# Editing a nanobody against a YcgN family protein

The starting design was a 112-residue nanobody modelled on a bacterial YcgN family cysteine cluster protein. Every structure and binding effect described here was a computational prediction, not a measurement.

Target sequence: MDKYFWEIKSLHEMTETEWESLCDGCSMCCLEKIEYEDTGEVLYTCVACMHLDITDCSCKEYKNRFISTNCKKITAENILDMKWLPDTCAYKTIAEGRSLEWWHPLISGDKNTIHDAGISISNIAISGKYIHPDDLESYVIQVN

Starting nanobody: EVQLVESGGGLVQAGGSLRLSCVASGITRGIALMAWYRQPPGNERDWVATILLNNPKYADSVKGRFTVSRDNAKNTLYLQMNSLEPEDTATYYCWDFFRAIWGQGTLVTVSS

Residues are numbered sequentially along each chain, without an antibody numbering scheme.

The nanobody sat mainly on target loops. Its CDR1 lay against the target's C-terminal end, and R29 formed a salt bridge with target E41. CDR2 followed target residues 118–124, hydrogen bonding to their backbone. In CDR3, F98 rested among target M28, Y44, P86, I141 and V143, while W95 and F97 met target T88. Framework residues Y37 and W47 covered target A117.

Each design was compared with the parent sequence, the best found up to that point. Its edits were carried forward only if it outranked that parent.

## Design 1: D96E + F98Y

In CDR3, D96 grazed target T88, while F98 filled its largely nonpolar pocket and shared a backbone hydrogen bond with target D87. With D96E + F98Y, the binder ranked far below the parent in predicted binding. No reliable pose emerged. The pocket may have had no room for a hydroxyl, although the longer acid could also have contributed.

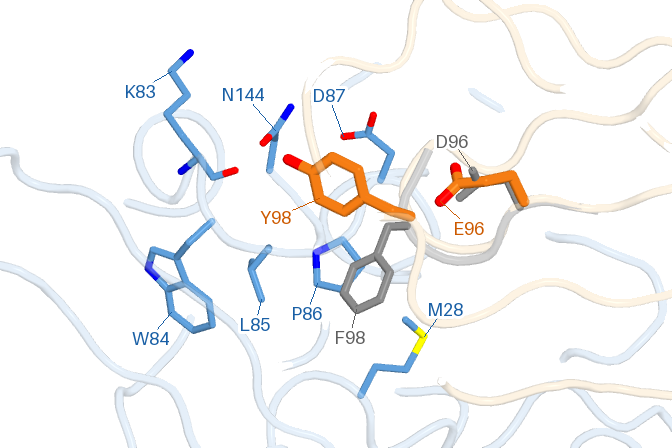
D96E + F98Y laid onto the parent's pose near target M28, P86 and D87, with old side chains gray, new ones orange and target residues blue. Dashes in these pictures mark polar contacts in a single prediction; the text goes by what most predictions agree on, which may be fewer bonds.

## Design 2: L53G + P56A

In CDR2, L53 packed against target I141, and P56 made no lasting contact. The computed verdict on L53G + P56A was improved binding, and this became the parent sequence. G53 only brushed target I141, A56 brushed target I124, and binder L52 gained packing on target A125. Removing bulk and a rigid proline may have let the loop settle, but neither edit could be credited alone.

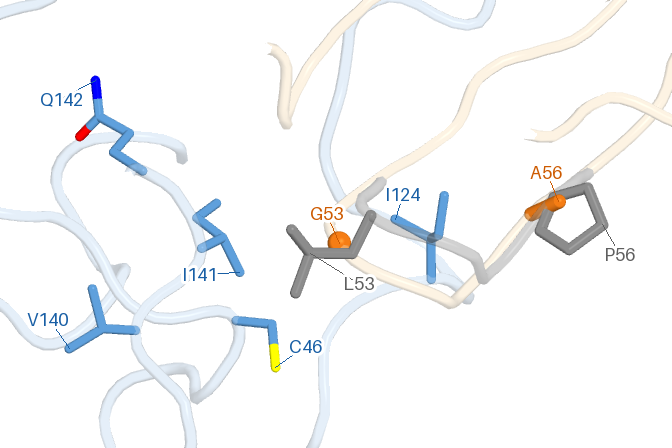
L53G + P56A near target C46, I124 and I141.

## Design 3: R29H + F98Y

R29 paired with target E41 and packed on Q142; F98 lay against target M28, Y44 and P86. With the parent as baseline, R29H + F98Y sharply lowered predicted affinity. The complex could not be modelled with confidence. Histidine, shorter and mostly neutral, would replace a salt bridge poorly, but the tyrosine was again a suspect.

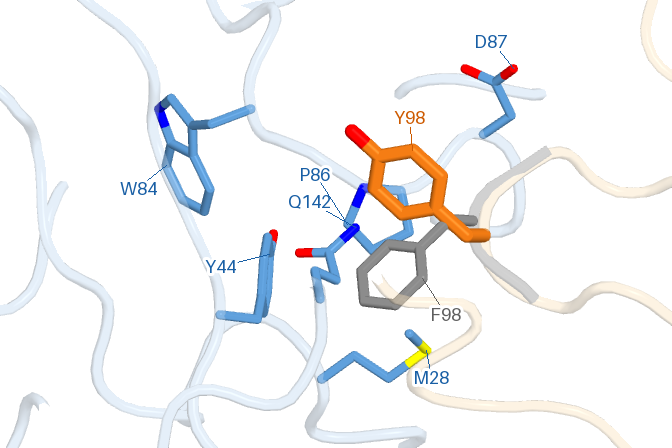
F98Y laid onto the parent's pose beside target M28, Y44 and P86.

## Design 4: F97H

F97 of CDR3 packed on target M28 and I119, and its backbone bonded to target T88. What F97H produced was tighter predicted binding, making it the new parent. H97 kept those contacts, packed on target T88, and added hydrogen bonds to T88 and the I119 backbone, although binder K57 lost its packing on target G118. A ring with polar nitrogens apparently suited this partly polar site.

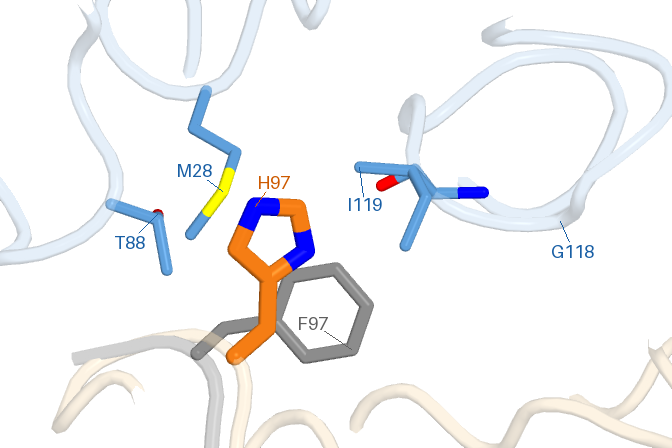
F97H among target M28, T88, G118 and I119.

## Design 5: R29G + A100L

R29 held its salt bridge to target E41 and lay on V143 and N144, while A100 of CDR3 packed against target D87 and T88. Predicted affinity for R29G + A100L was markedly down, with no dependable pose. Glycine removed the charge pair, and leucine may have crowded a polar surface that alanine fitted. Either could have been responsible.

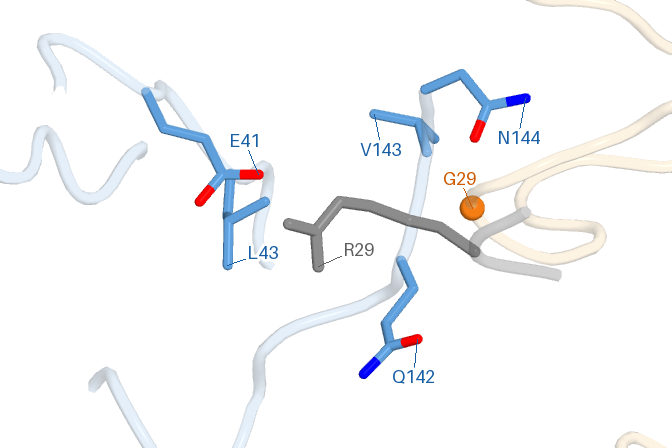
R29G laid onto the parent's pose near target E41, V143 and N144.

## Design 6: T28L + I31F

In CDR1, T28 hydrogen bonded to target N144, and I31 skimmed target Q142. With T28L + I31F, predicted affinity fell steeply. Both new side chains made only glancing contact with the target's C-terminal stretch. Binder A32 and T50 lost their packing on target I141 and I124, respectively, and H97 lost its bond to target I119. The added bulk seemed to disturb the wider fit.

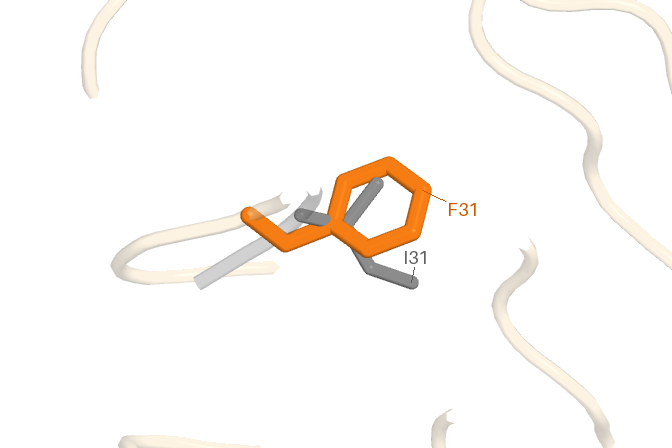
I31F, with no target residue close enough to be drawn.

## Design 7: L33Y

L33 of CDR1 packed against target M28. With L33Y, the binder likely ranked far below the parent, and no convincing pose was found. This single edit suggested that the space beside the target methionine could not take a large, rigid ring.

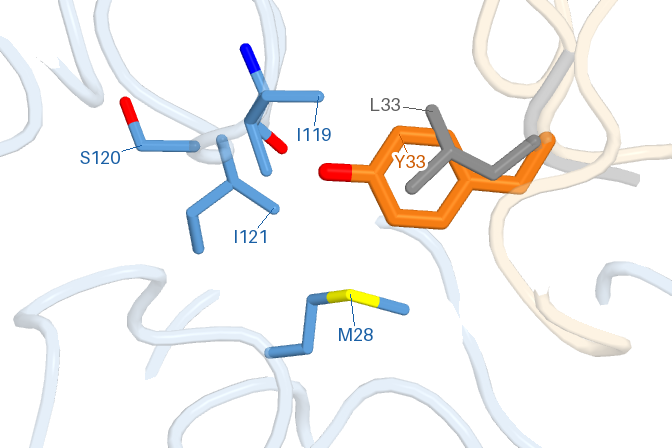
L33Y laid onto the parent's pose near target M28, I119 and I121.

## Design 8: L33H + F98Q

Both L33 and F98 touched target M28, with F98 also reaching the rest of its pocket. When L33H + F98Q was introduced, the computed verdict was severe impairment, without a trustworthy pose. Histidine put another ring at position 33, while glutamine brought a polar amide into nonpolar surroundings. Both were plausible causes.

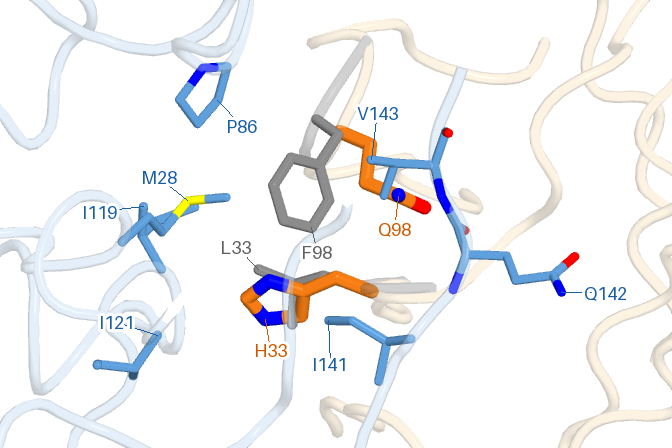
L33H + F98Q laid onto the parent's pose near target M28, P86 and I141.

## Design 9: G30S + G53F

G30 of CDR1 lightly touched target Q142, and G53 did the same at target I141. Relative to the parent, G30S + G53F greatly reduced predicted affinity. The binder found no settled position. Glycine permits tight turns and close approach, and either loop may have depended on that freedom.

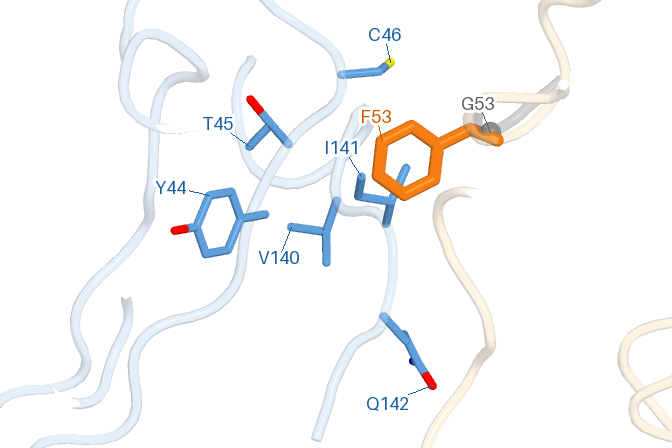
G53F laid onto the parent's pose near target Y44, C46 and I141.

## Design 10: L52Y + K57L

In CDR2, L52 packed on target C46, I124, A125 and I141. K57 lay on target I124 and hydrogen bonded to S120 and S122. L52Y + K57L produced much weaker predicted binding. The pose shifted, leaving Y52 on target I124 alone and L57 on target N123, while binder T50 and N55 lost their bonds to the target backbone. Leucine could not replace lysine's hydrogen bonds, and tyrosine probably fitted the nonpolar patch poorly.

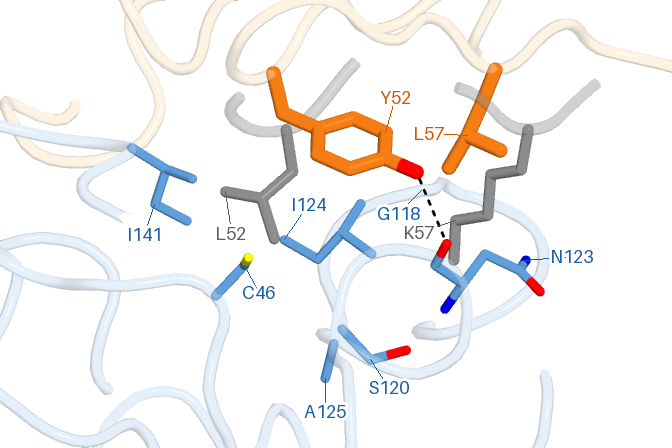
L52Y + K57L near target C46, S120, N123 and I124.

## Design 11: A32D + F98Y

A32 of CDR1 packed on target I141, which also lined the pocket around F98. For A32D + F98Y, the affinity prediction was far down, and the pose was uncertain. A charge against isoleucine would be costly to bury. Tyrosine at 98 had now appeared in three poorly ranked designs, though never by itself.

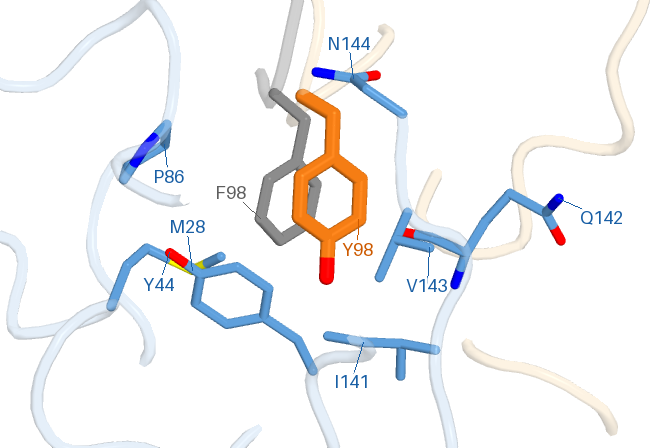
F98Y among target M28, Y44, P86 and I141.

## Design 12: F98V

F98 contacted target M28, Y44, P86, I141 and V143. With F98V, predicted affinity dropped sharply, and no credible pose remained. This edit isolated the position. Valine is nonpolar but small and branched, so the pocket apparently needed the reach and flat face of phenylalanine.

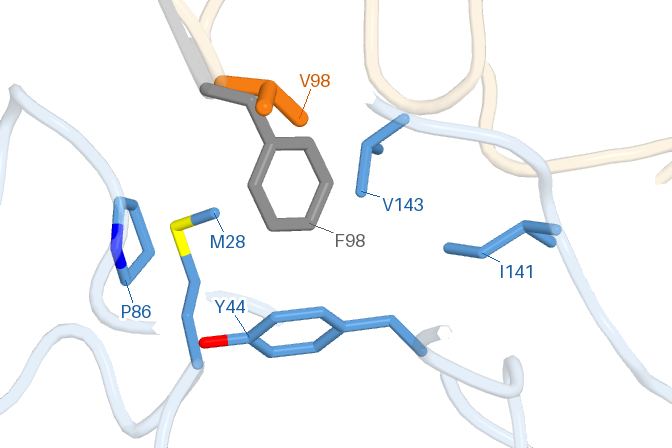
F98V laid onto the parent's pose among target M28, Y44, P86, I141 and V143.

## Design 13: T28D + L33G

T28 hydrogen bonded to target N144, and L33 packed on target M28. With T28D + L33G, the binder ranked above the parent in predicted binding and replaced it. D28 barely reached target N144, and G33 made no steady contact.

Elsewhere, binder Y37, L52 and K57 gained packing on target W102, L31 and G118, respectively. K57 lost one bond to target S122, and H97 lost its packing on target M28 and its bond to I119. Less bulk at 33 may have let the binder reseat, consistent with the results for rings there, but the two edits were not separated.

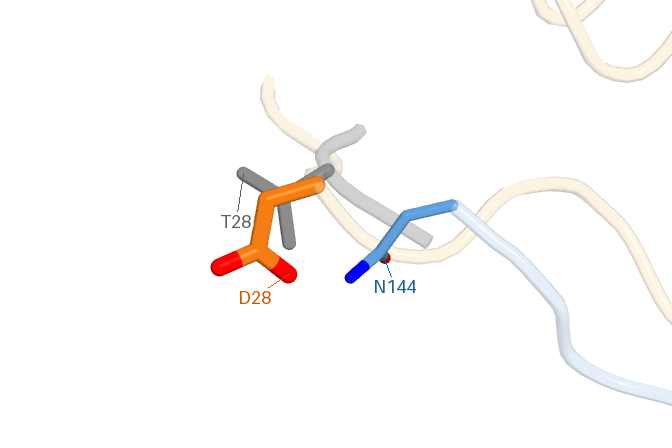
T28D beside target N144.

## Design 14: G53I + W95N

G53 skimmed target I141, while W95 of CDR3 packed against target T88 and W103. The computed verdict on G53I + W95N was heavily impaired binding, with no reliable pose. Asparagine gave up a broad aromatic surface, and isoleucine returned bulk to position 53. Either change might have unseated the binder.

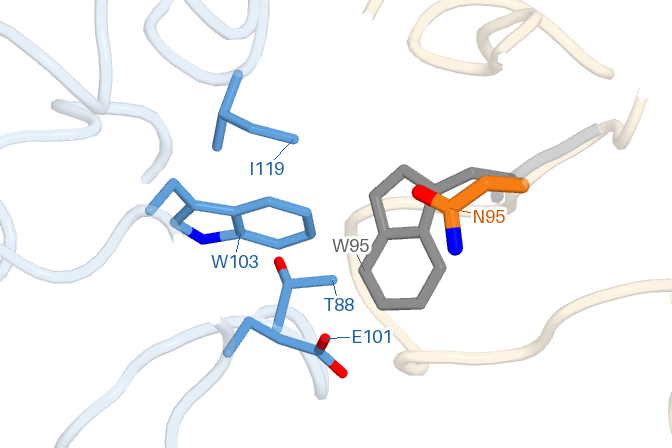
W95N laid onto the parent's pose near target T88, W103 and I119.

## Design 15: N55D + A100T

N55 of CDR2 hydrogen bonded to the backbone of target I124, and A100 sat against target D87 and T88. Against the parent baseline, N55D + A100T lowered predicted affinity greatly. No pose could be assigned confidently. Aspartate lacks asparagine's donor group, and threonine, like leucine earlier, may have been too large at 100.

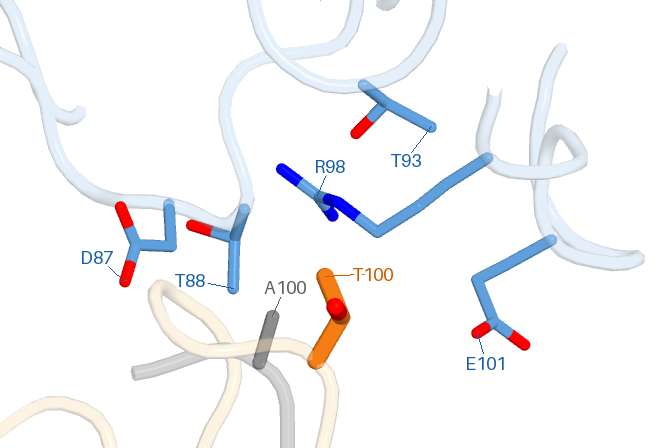
A100T laid onto the parent's pose near target D87, T88 and R98.

## Design 16: H97F

In this parent, H97 packed on target I119 and bonded through its backbone to target T88. The reversion H97F produced weaker predicted binding. F97 kept both contacts and added packing on target M28, while binder L52 lost target L31. Histidine was thus favored in two backgrounds. Its polarity may have mattered, but its earlier extra hydrogen bonds were absent here, so the contacts did not fully explain the preference.

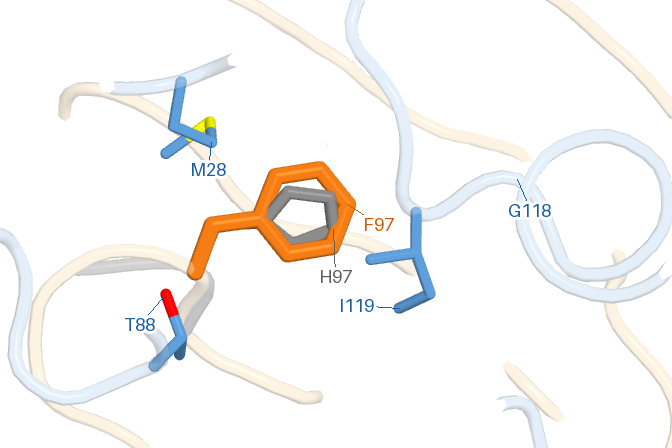
H97F among target M28, T88, G118 and I119.

## Design 17: I31V + T50S

I31 brushed target I141, while T50 of CDR2 packed on target I124 and bonded to the G118 backbone. Predicted affinity for I31V + T50S was down. V31 kept the light contact and S50 kept the hydrogen bond, but the packing on target I124 disappeared. Threonine's missing methyl group was a likely, though unisolated, cause.

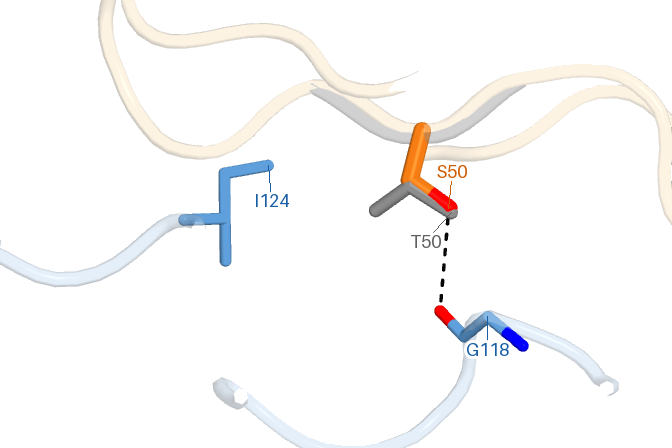
T50S beside target G118 and I124.

## Design 18: G30L + F98V

G30 now shared a backbone hydrogen bond with target V143, and F98 packed on target M28, Y44, P86 and I141. With G30L + F98V, predicted affinity fell far below the parent's, and the pose was unresolved. F98V had done as much alone, so little could be learned about leucine at 30.

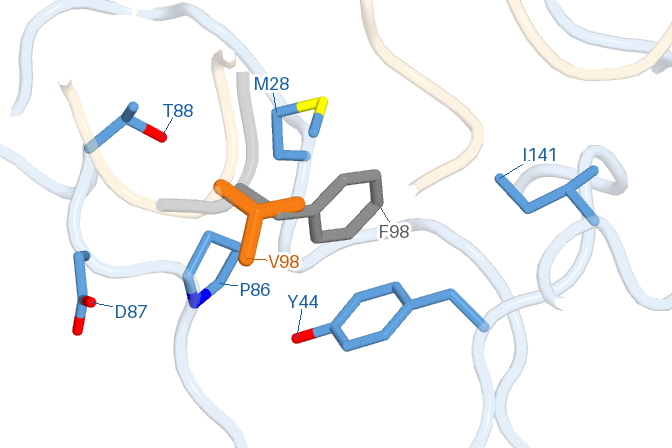
F98V laid onto the parent's pose near target M28, Y44, P86 and I141.

## The final design and the target's preferences

Design 13 was the best overall, carrying T28D + L33G + L53G + P56A + F97H. It ranked far above the start in predicted binding, with a confidently modelled interface.

Final nanobody: EVQLVESGGGLVQAGGSLRLSCVASGIDRGIAGMAWYRQPPGNERDWVATILGNNAKYADSVKGRFTVSRDNAKNTLYLQMNSLEPEDTATYYCWDHFRAIWGQGTLVTVSS

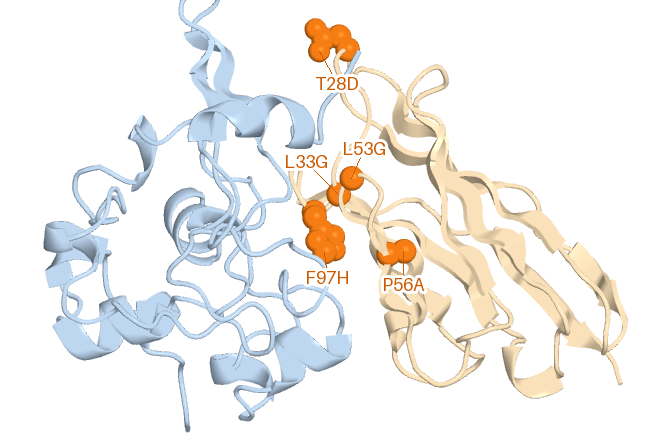
The whole final complex, with the target pale blue, the binder pale orange and side chains that differ from the start as orange spheres.

The predictions favored phenylalanine at binder position 98, in the pocket of target M28, Y44, P86 and I141, and histidine at 97, beside target T88 and I119. Single edits supported both choices.

Evidence from paired edits was less direct. It favored keeping R29 opposite target E41, tryptophan at 95 against target W103, and leucine at 52 on the patch around target C46 and I124. Binder T50, N55 and K57 supplied hydrogen bonds to the exposed backbone of target residues 118–124.

Around these contacts, the predictions leaned toward small residues: glycine at binder positions 30, 33 and 53, and alanine at 32, 56 and 100. They argued most clearly against tyrosine at 33 and valine at 98, and more tentatively against polar groups at 98, charge at 32 and added bulk in CDR1 or CDR2.